# Nanobody variants against competence protein TfoX

The target was competence protein TfoX from Pseudomonadota, possibly a single domain of it.

Target sequence: MDNEAIEEMFEAVSPISIRKMFGGKGIYRDGVIFALELRDEILLKADAETAPLFSAAGARQWTYEGKKGKPVLMPYWSVPDAALDDPDEMAKWARLACEAGFRTAKT

Starting nanobody, numbered sequentially along the chain: QVQLQESGGGLVEAGGSLRLSCLGSGLTGGFIVIGWFRQAPGKEREFVASIISRNGKTNYADSVKGRFTISRDNAKNTVYLQMSSLKPEDTAVYYCAGLTQSSRTVWGQGTQVTVSS

Backbone model:
Amino acid sequence: MDNEAIEEMFEAVSPISIRKMFGGKGIYRDGVIFALELRDEILLKADAETAPLFSAAGARQWTYEGKKGKPVLMPYWSVPDAALDDPDEMAKWARLACEAGFRTAKT
Amino acid sequence: QVQLQESGGGLVEAGGSLRLSCLGSGLTGGFIVIGWFRQAPGKEREFVASIISRNGKTNYADSVKGRFTISRDNAKNTVYLQMSSLKPEDTAVYYCAGLTQSSRTVWGQGTQVTVSS
Repeated sequence: MDNEAIEEMFEAVSPISIRKMFGGKGIYRDGVIFALELRDEILLKADAETAPLFSAAGARQWTYEGKKGKPVLMPYWSVPDAALDDPDEMAKWARLACEAGFRTAKT
Repeated sequence: QVQLQESGGGLVEAGGSLRLSCLGSGLTGGFIVIGWFRQAPGKEREFVASIISRNGKTNYADSVKGRFTISRDNAKNTVYLQMSSLKPEDTAVYYCAGLTQSSRTVWGQGTQVTVSS
């Protein structure tokens, strides 16, 4: 996904900055990461307070196989389907992700 | 102030049924998503079932599919969880939770469900 598409998707939380990472891109607001782009998929930051709501909305948690085959659960969740074609819904999930990012950064 | 209140928990024998209710109050814009979660002693809280306000789509955890049904009554501002074919492993505190249209999370205080064998 190119940077212009990412900027359009996150217009409600602009300005954002985008940094290349191994395997994808990190998406930041005010120096705090709140989203990732991996293989054309956007993943939103969640914490203990908000992850249940992503799950309830049908989102998937990013998980990968760690050392010795143990799964690693990352604090990033797919965009709920209802938000992908509704900018007003997307704005609400993006704000939730930014708030989770800020809470996590302050611990 | 938006609040969620669960009711309908209790003691029931295995194979039995219960209906949980979640009453919303103080809500002016509704929920983007609202649903049920549960936490058994010594276990992490897990998703049970949800309903999306925009299109009414429901989602279920694999462990409850075919046994539990979520529904809503918009006139009463109430979401229901109909639980059937209950098993001892369904014993938990059940929580109602939702994401408001203003991007705020709201949790109820929980209702205890105990399934005896």

All structures and binding effects described here were predicted by computation, and none was measured.

## 1. G98L

The CDR3 replacement G98L decreased predicted affinity, so the starting nanobody remained the current lead. G98 had only grazed target L53, and with leucine the complex could not be modelled reliably. The position may have too little room for a large side chain, or may need glycine's backbone flexibility.

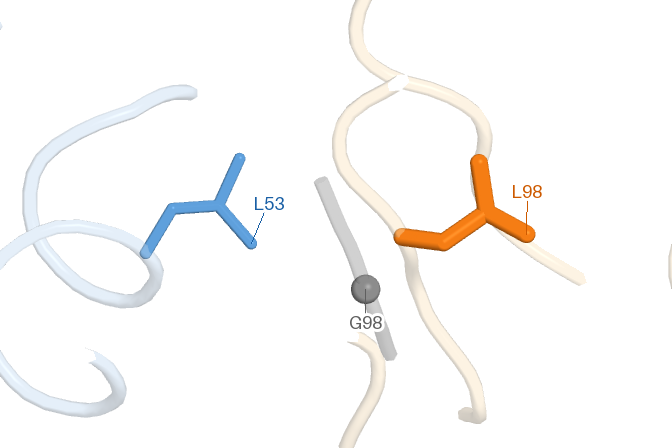
G98L beside target L53, with the old side chain in gray, the new one in orange and target residues in blue. Throughout, dashed lines are the polar contacts of just the one model drawn; the discussion ignores those that don't recur across predictions.

## 2. V33R

With V33R in CDR1, the nanobody was predicted to bind worse, and the replacement was dropped. V33 had rested against target A56 and W93, whereas the arginine variant had no dependable binding pose. A long, charged side chain probably suited this nonpolar patch poorly.

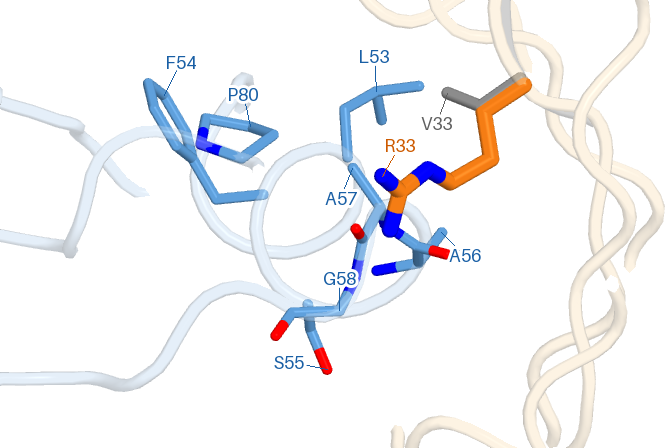
V33R overlaid on the earlier design's pose, with target L53 through G58 and P80.

## 3. S53A

S53A in CDR2 weakened the modelled interaction and was not kept. S53 had made no persistent target contact, yet the alanine variant could not be placed with confidence. The contacts did not explain this, although the serine hydroxyl may have supported the loop's shape.

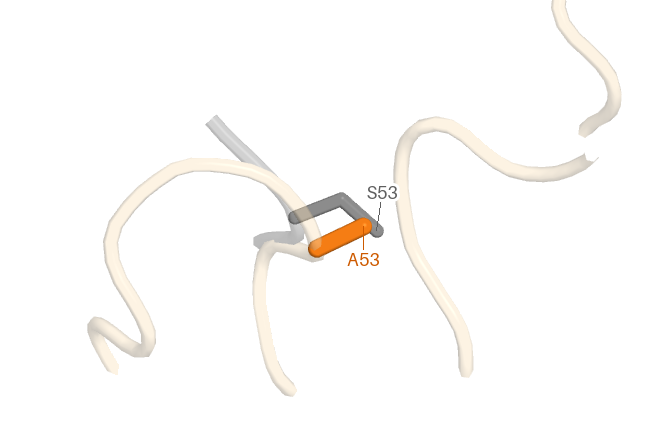
S53A overlaid on the earlier design's pose, with no target residue near enough to be drawn.

## 4. R54S, S102T and T105V

Combining R54S in CDR2 with S102T and T105V in CDR3 increased predicted affinity, and this variant became the current lead. S54 gave up the hydrogen bond from R54 to the backbone of target A82, while position 102 made no lasting contact before or after. V105, like the threonine, lay against target L53. Exchanging a hydroxyl for a methyl group beside a leucine may have helped, but no single replacement could be credited.

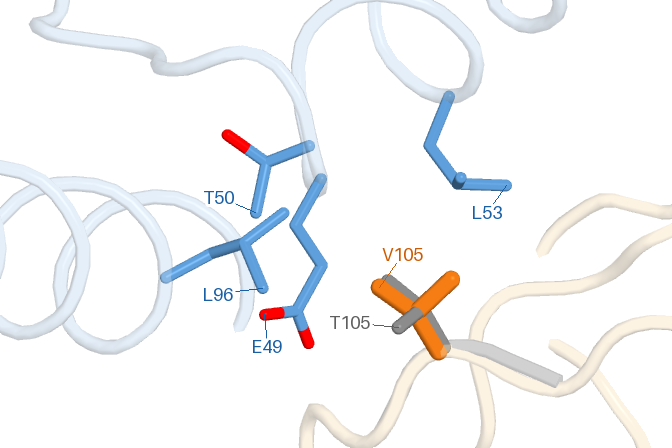
T105V with target E49, T50, L53 and L96.

## 5. Q101N

The modelled interaction grew stronger with Q101N in CDR3, which was carried forward. Both amides formed a hydrogen bond with target K92, but asparagine also packed against that lysine. The shorter side chain plausibly allowed a closer fit while preserving the polar contact.

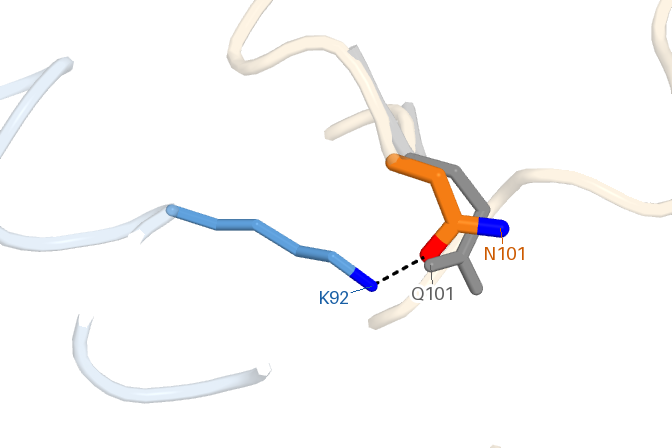
Q101N with target K92.

## 6. S50G

S50G in CDR2 was expected to give a stronger binder and entered the current lead. S50 had packed against target A56 and hydrogen-bonded to its backbone, whereas glycine hardly reached it. Binder N59 now formed a hydrogen bond to that backbone, and binder F47 and I52 gained packing against target S55 and A82, respectively. Removing the side chain apparently let the surrounding surface settle closer to the target helix.

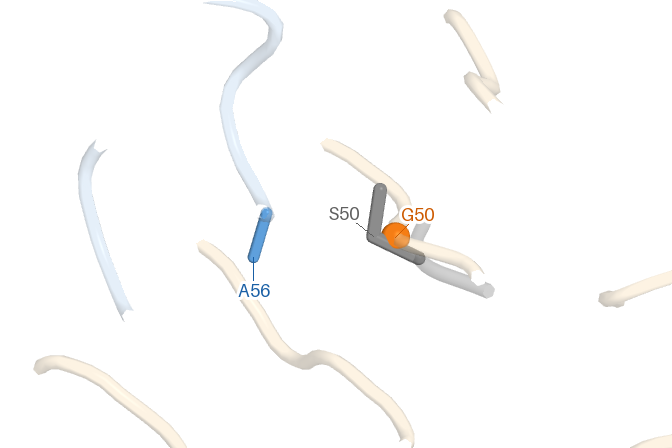
S50G with target A56.

## 7. S103Y and V105A

The CDR3 pair S103Y and V105A was predicted to bind better, and both were retained. S103 had hydrogen-bonded to the backbone of target K92; tyrosine instead lay across target K92, R95, L96 and E99. An aromatic ring can cover both a leucine and the aliphatic stems of charged residues, which may suit this helical face.

Position 105 exchanged its contact with target L53 for packing and a backbone hydrogen bond with E49, in a target loop. Binder R104 also packed against E49, while binder V33 reached target L53 and binder S54 reached target E89. The contributions of the two replacements were not separated.

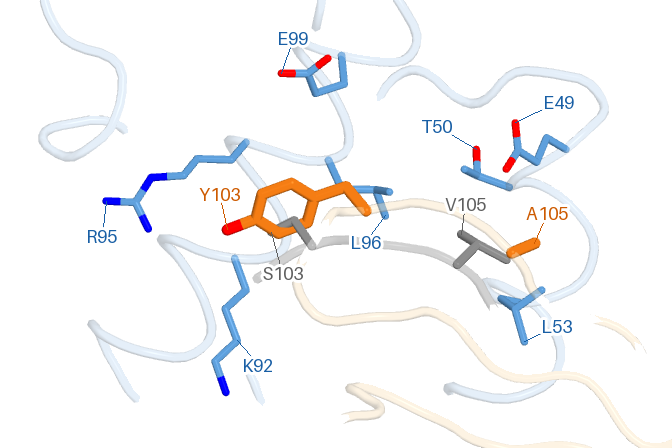
S103Y and V105A with target E49, T50, L53, K92, R95, L96 and E99.

## 8. A97L

Predicted affinity fell sharply with A97L at the base of CDR3, and the current lead stood. Alanine had scarcely met target L53, while leucine packed against both P52 and L53. However, binder I32, V33 and S54 lost their respective contacts with target W93, L53 and E89. The added bulk probably shifted the nanobody, costing more elsewhere than it gained locally.

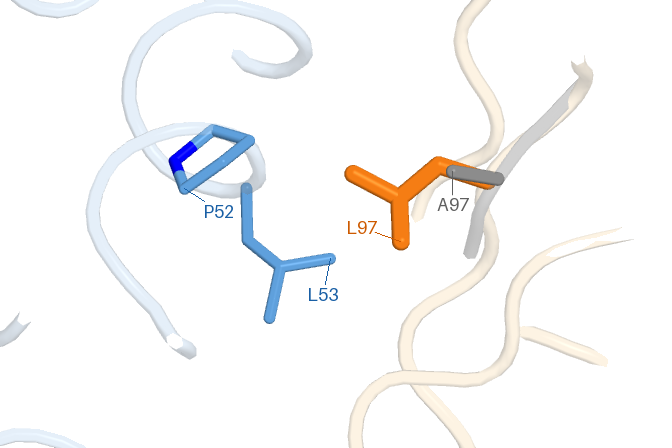
A97L with target P52 and L53.

## 9. R104H

R104H in CDR3 left predicted affinity about the same and was not adopted. R104 had packed against target E49 and formed a salt bridge with it, but also sat near the positive charge of target R103. Histidine hydrogen-bonded to E49 and packed against both residues, and binder Y103 gained a backbone hydrogen bond to target R103. The new contacts and reduced repulsion may have offset the lost salt bridge.

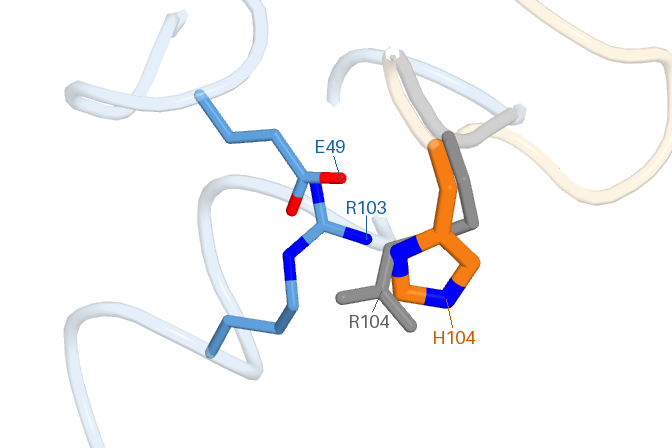
R104H with target E49 and R103.

## 10. G50Q

G50Q in CDR2 made the modelled interaction much weaker and was discarded. Glycine had been in marginal contact with target A56, and glutamine left no reliable pose. Together with the earlier serine result, this suggested that the target helix approached too closely to accommodate a side chain comfortably.

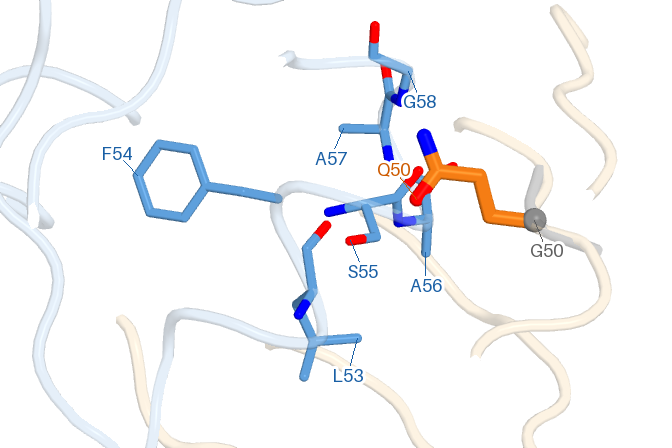
G50Q overlaid on the earlier design's pose, with target L53 through G58.

## 11. L99M

The CDR3 variant L99M was expected to be a weaker binder, so leucine stayed. L99 had packed against target L53, W93 and L96, and methionine lost the contact with W93. Binder Y103 gained a hydrogen bond to target R95 but no longer lay against E99. Branched leucine seemed to fit this hydrophobic cluster better than flexible, unbranched methionine.

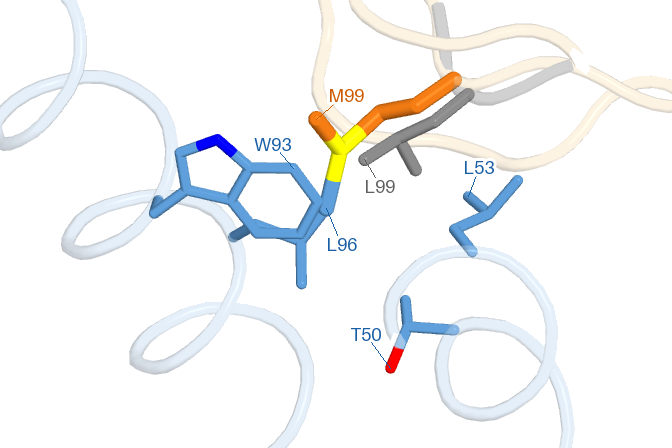
L99M with target T50, L53, W93 and L96.

## 12. G50R, I51W and G98M

A variant carrying G50R and I51W in CDR2 and G98M in CDR3 was predicted to bind far worse and was set aside. Binder G50 and I51 had only brushed target A56, as G98 had target L53, and the variant could not be positioned reliably. Crowding was a plausible cause, consistent with earlier enlargements at positions 50 and 98, but the effect of I51W itself remained unknown.

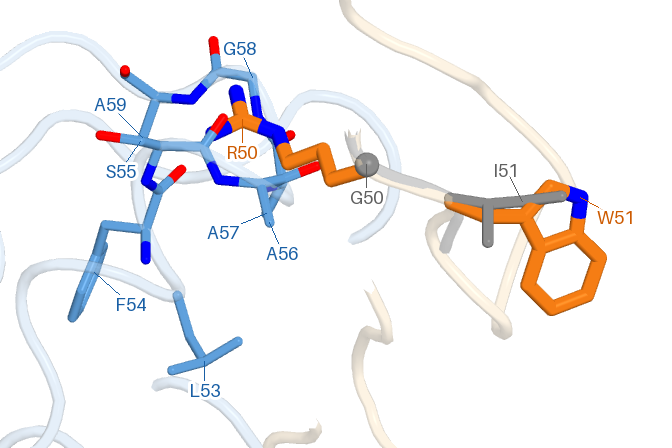
G50R and I51W overlaid on the earlier design's pose, with target L53 through A59.

## 13. R104K and A105T

Together, R104K and A105T in CDR3 greatly decreased predicted affinity, leaving the current lead unchanged. Despite its positive charge, lysine lost arginine's salt bridge with target E49 and held no stable target contact. T105 packed against target E49 and L53 and bonded to the E49 backbone, but the hydrogen bond from the A105 backbone was gone. Disruption around E49 probably mattered, though this variant alone could not apportion the loss.

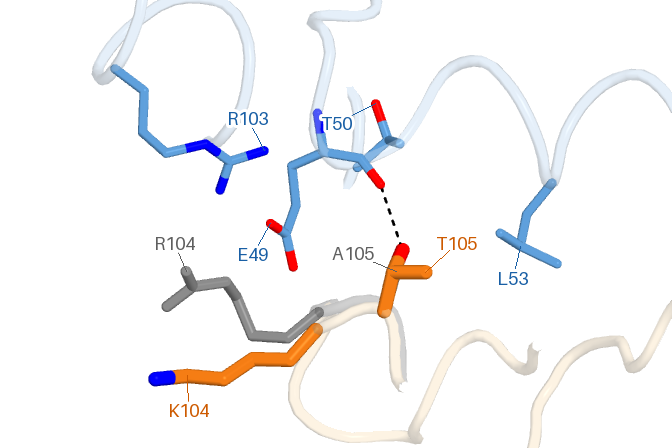
R104K and A105T with target E49, T50, L53 and R103.

## 14. N55L

The modelled interaction was essentially unchanged by N55L in CDR2, and asparagine was kept. N55 had just skimmed target A82, whereas leucine packed against A82 and E89. Binder I52 and S54 lost their contacts with those same residues, and binder Y103 gained a backbone hydrogen bond to target R103. Leucine appeared mainly to take over packing that its neighbours had supplied.

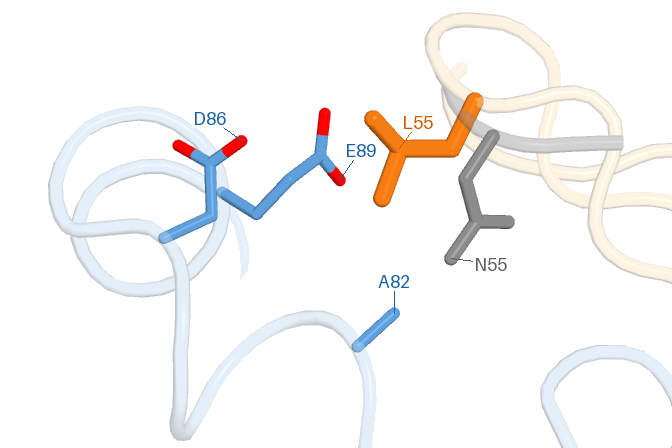
N55L with target A82, D86 and E89.

## 15. A105T

On its own, A105T in CDR3 lowered predicted affinity and was not retained. Threonine kept alanine's packing and backbone hydrogen bond with target E49, and added a bond to the E49 backbone and packing against target L53. These contacts did not account for the decline. The loss was smaller than in variant 13, suggesting that R104K had contributed there.

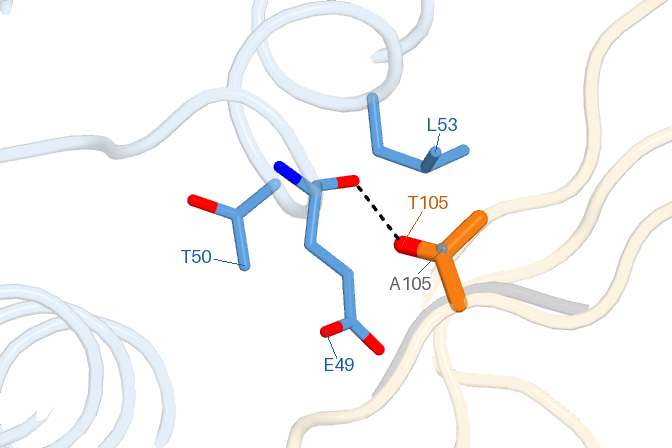
A105T with target E49, T50 and L53.

## 16. I52G, L99F and R104V

I52G in CDR2 with L99F and R104V in CDR3 was expected to be a much weaker binder, and none was carried forward. G52 lost isoleucine's packing against target A57 and A82, and V104 lost arginine's contacts with target E49. F99 still met target L53, W93 and L96. Binder I32 also parted from target W93, and A105 lost its backbone hydrogen bond to E49. The missing contacts plausibly explained the decline, but individual effects were unresolved.

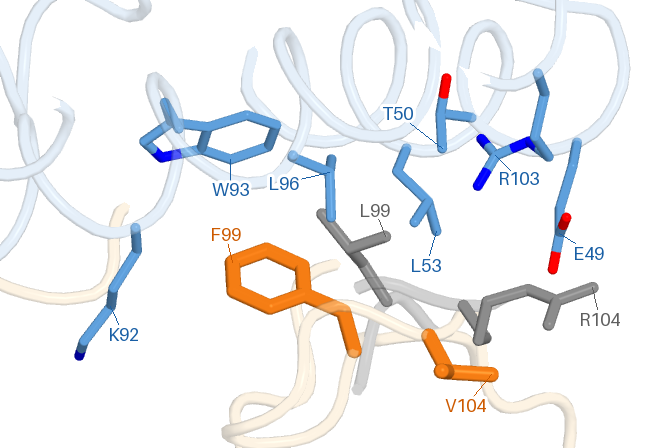
L99F and R104V with target E49, T50, L53, K92, W93, L96 and R103.

## Final design and target preferences

The best design was variant 7, which differed from the start by S50G, R54S, Q101N, S102T, S103Y and T105A. It was predicted to bind far better than the starting nanobody, with a confidently modelled interface.

Final sequence: QVQLQESGGGLVEAGGSLRLSCLGSGLTGGFIVIGWFRQAPGKEREFVAGIISSNGKTNYADSVKGRFTISRDNAKNTVYLQMSSLKPEDTAVYYCAGLTNTYRAVWGQGTQVTVSS

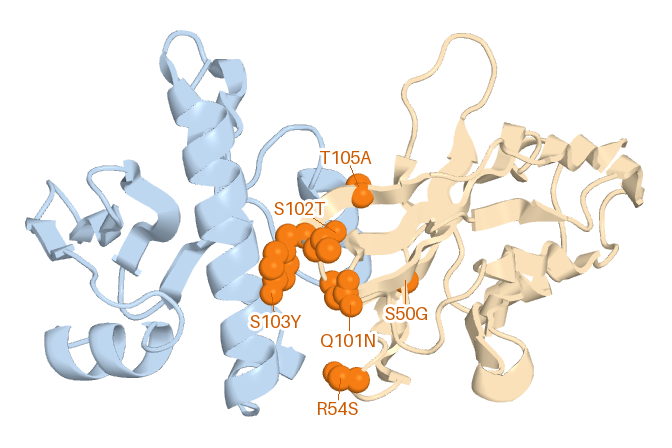
The final complex, with the target in pale blue, the binder in pale orange and side chains that differ from the start as orange spheres.

The predictions favored nonpolar coverage of the target's helical surface around L53, A56, W93 and L96, supplied by binder V33 and L99, with I32 against target K92 and W93. Binder F37 and W107 covered target P52, F47 met S55 and A56, and I52 met A57 and A82. Tyrosine at binder position 103, spanning target K92 to E99, and alanine at 105 were favored as a pair.

Polar contacts complemented this packing: binder N59 with the backbone of target A56, S54 with target E89, and R104 and the A105 backbone with target E49. Asparagine was preferred to glutamine at binder position 101, and position 104 accepted arginine or histidine, both of which engaged E49.

The predictions disfavored enlarging binder G50, A97 or G98, as well as arginine at 33, alanine at 53, methionine at 99 and threonine in place of A105. Overall, they favored small residues where the target helix came closest, and added contacts at one position did not by themselves indicate a better design.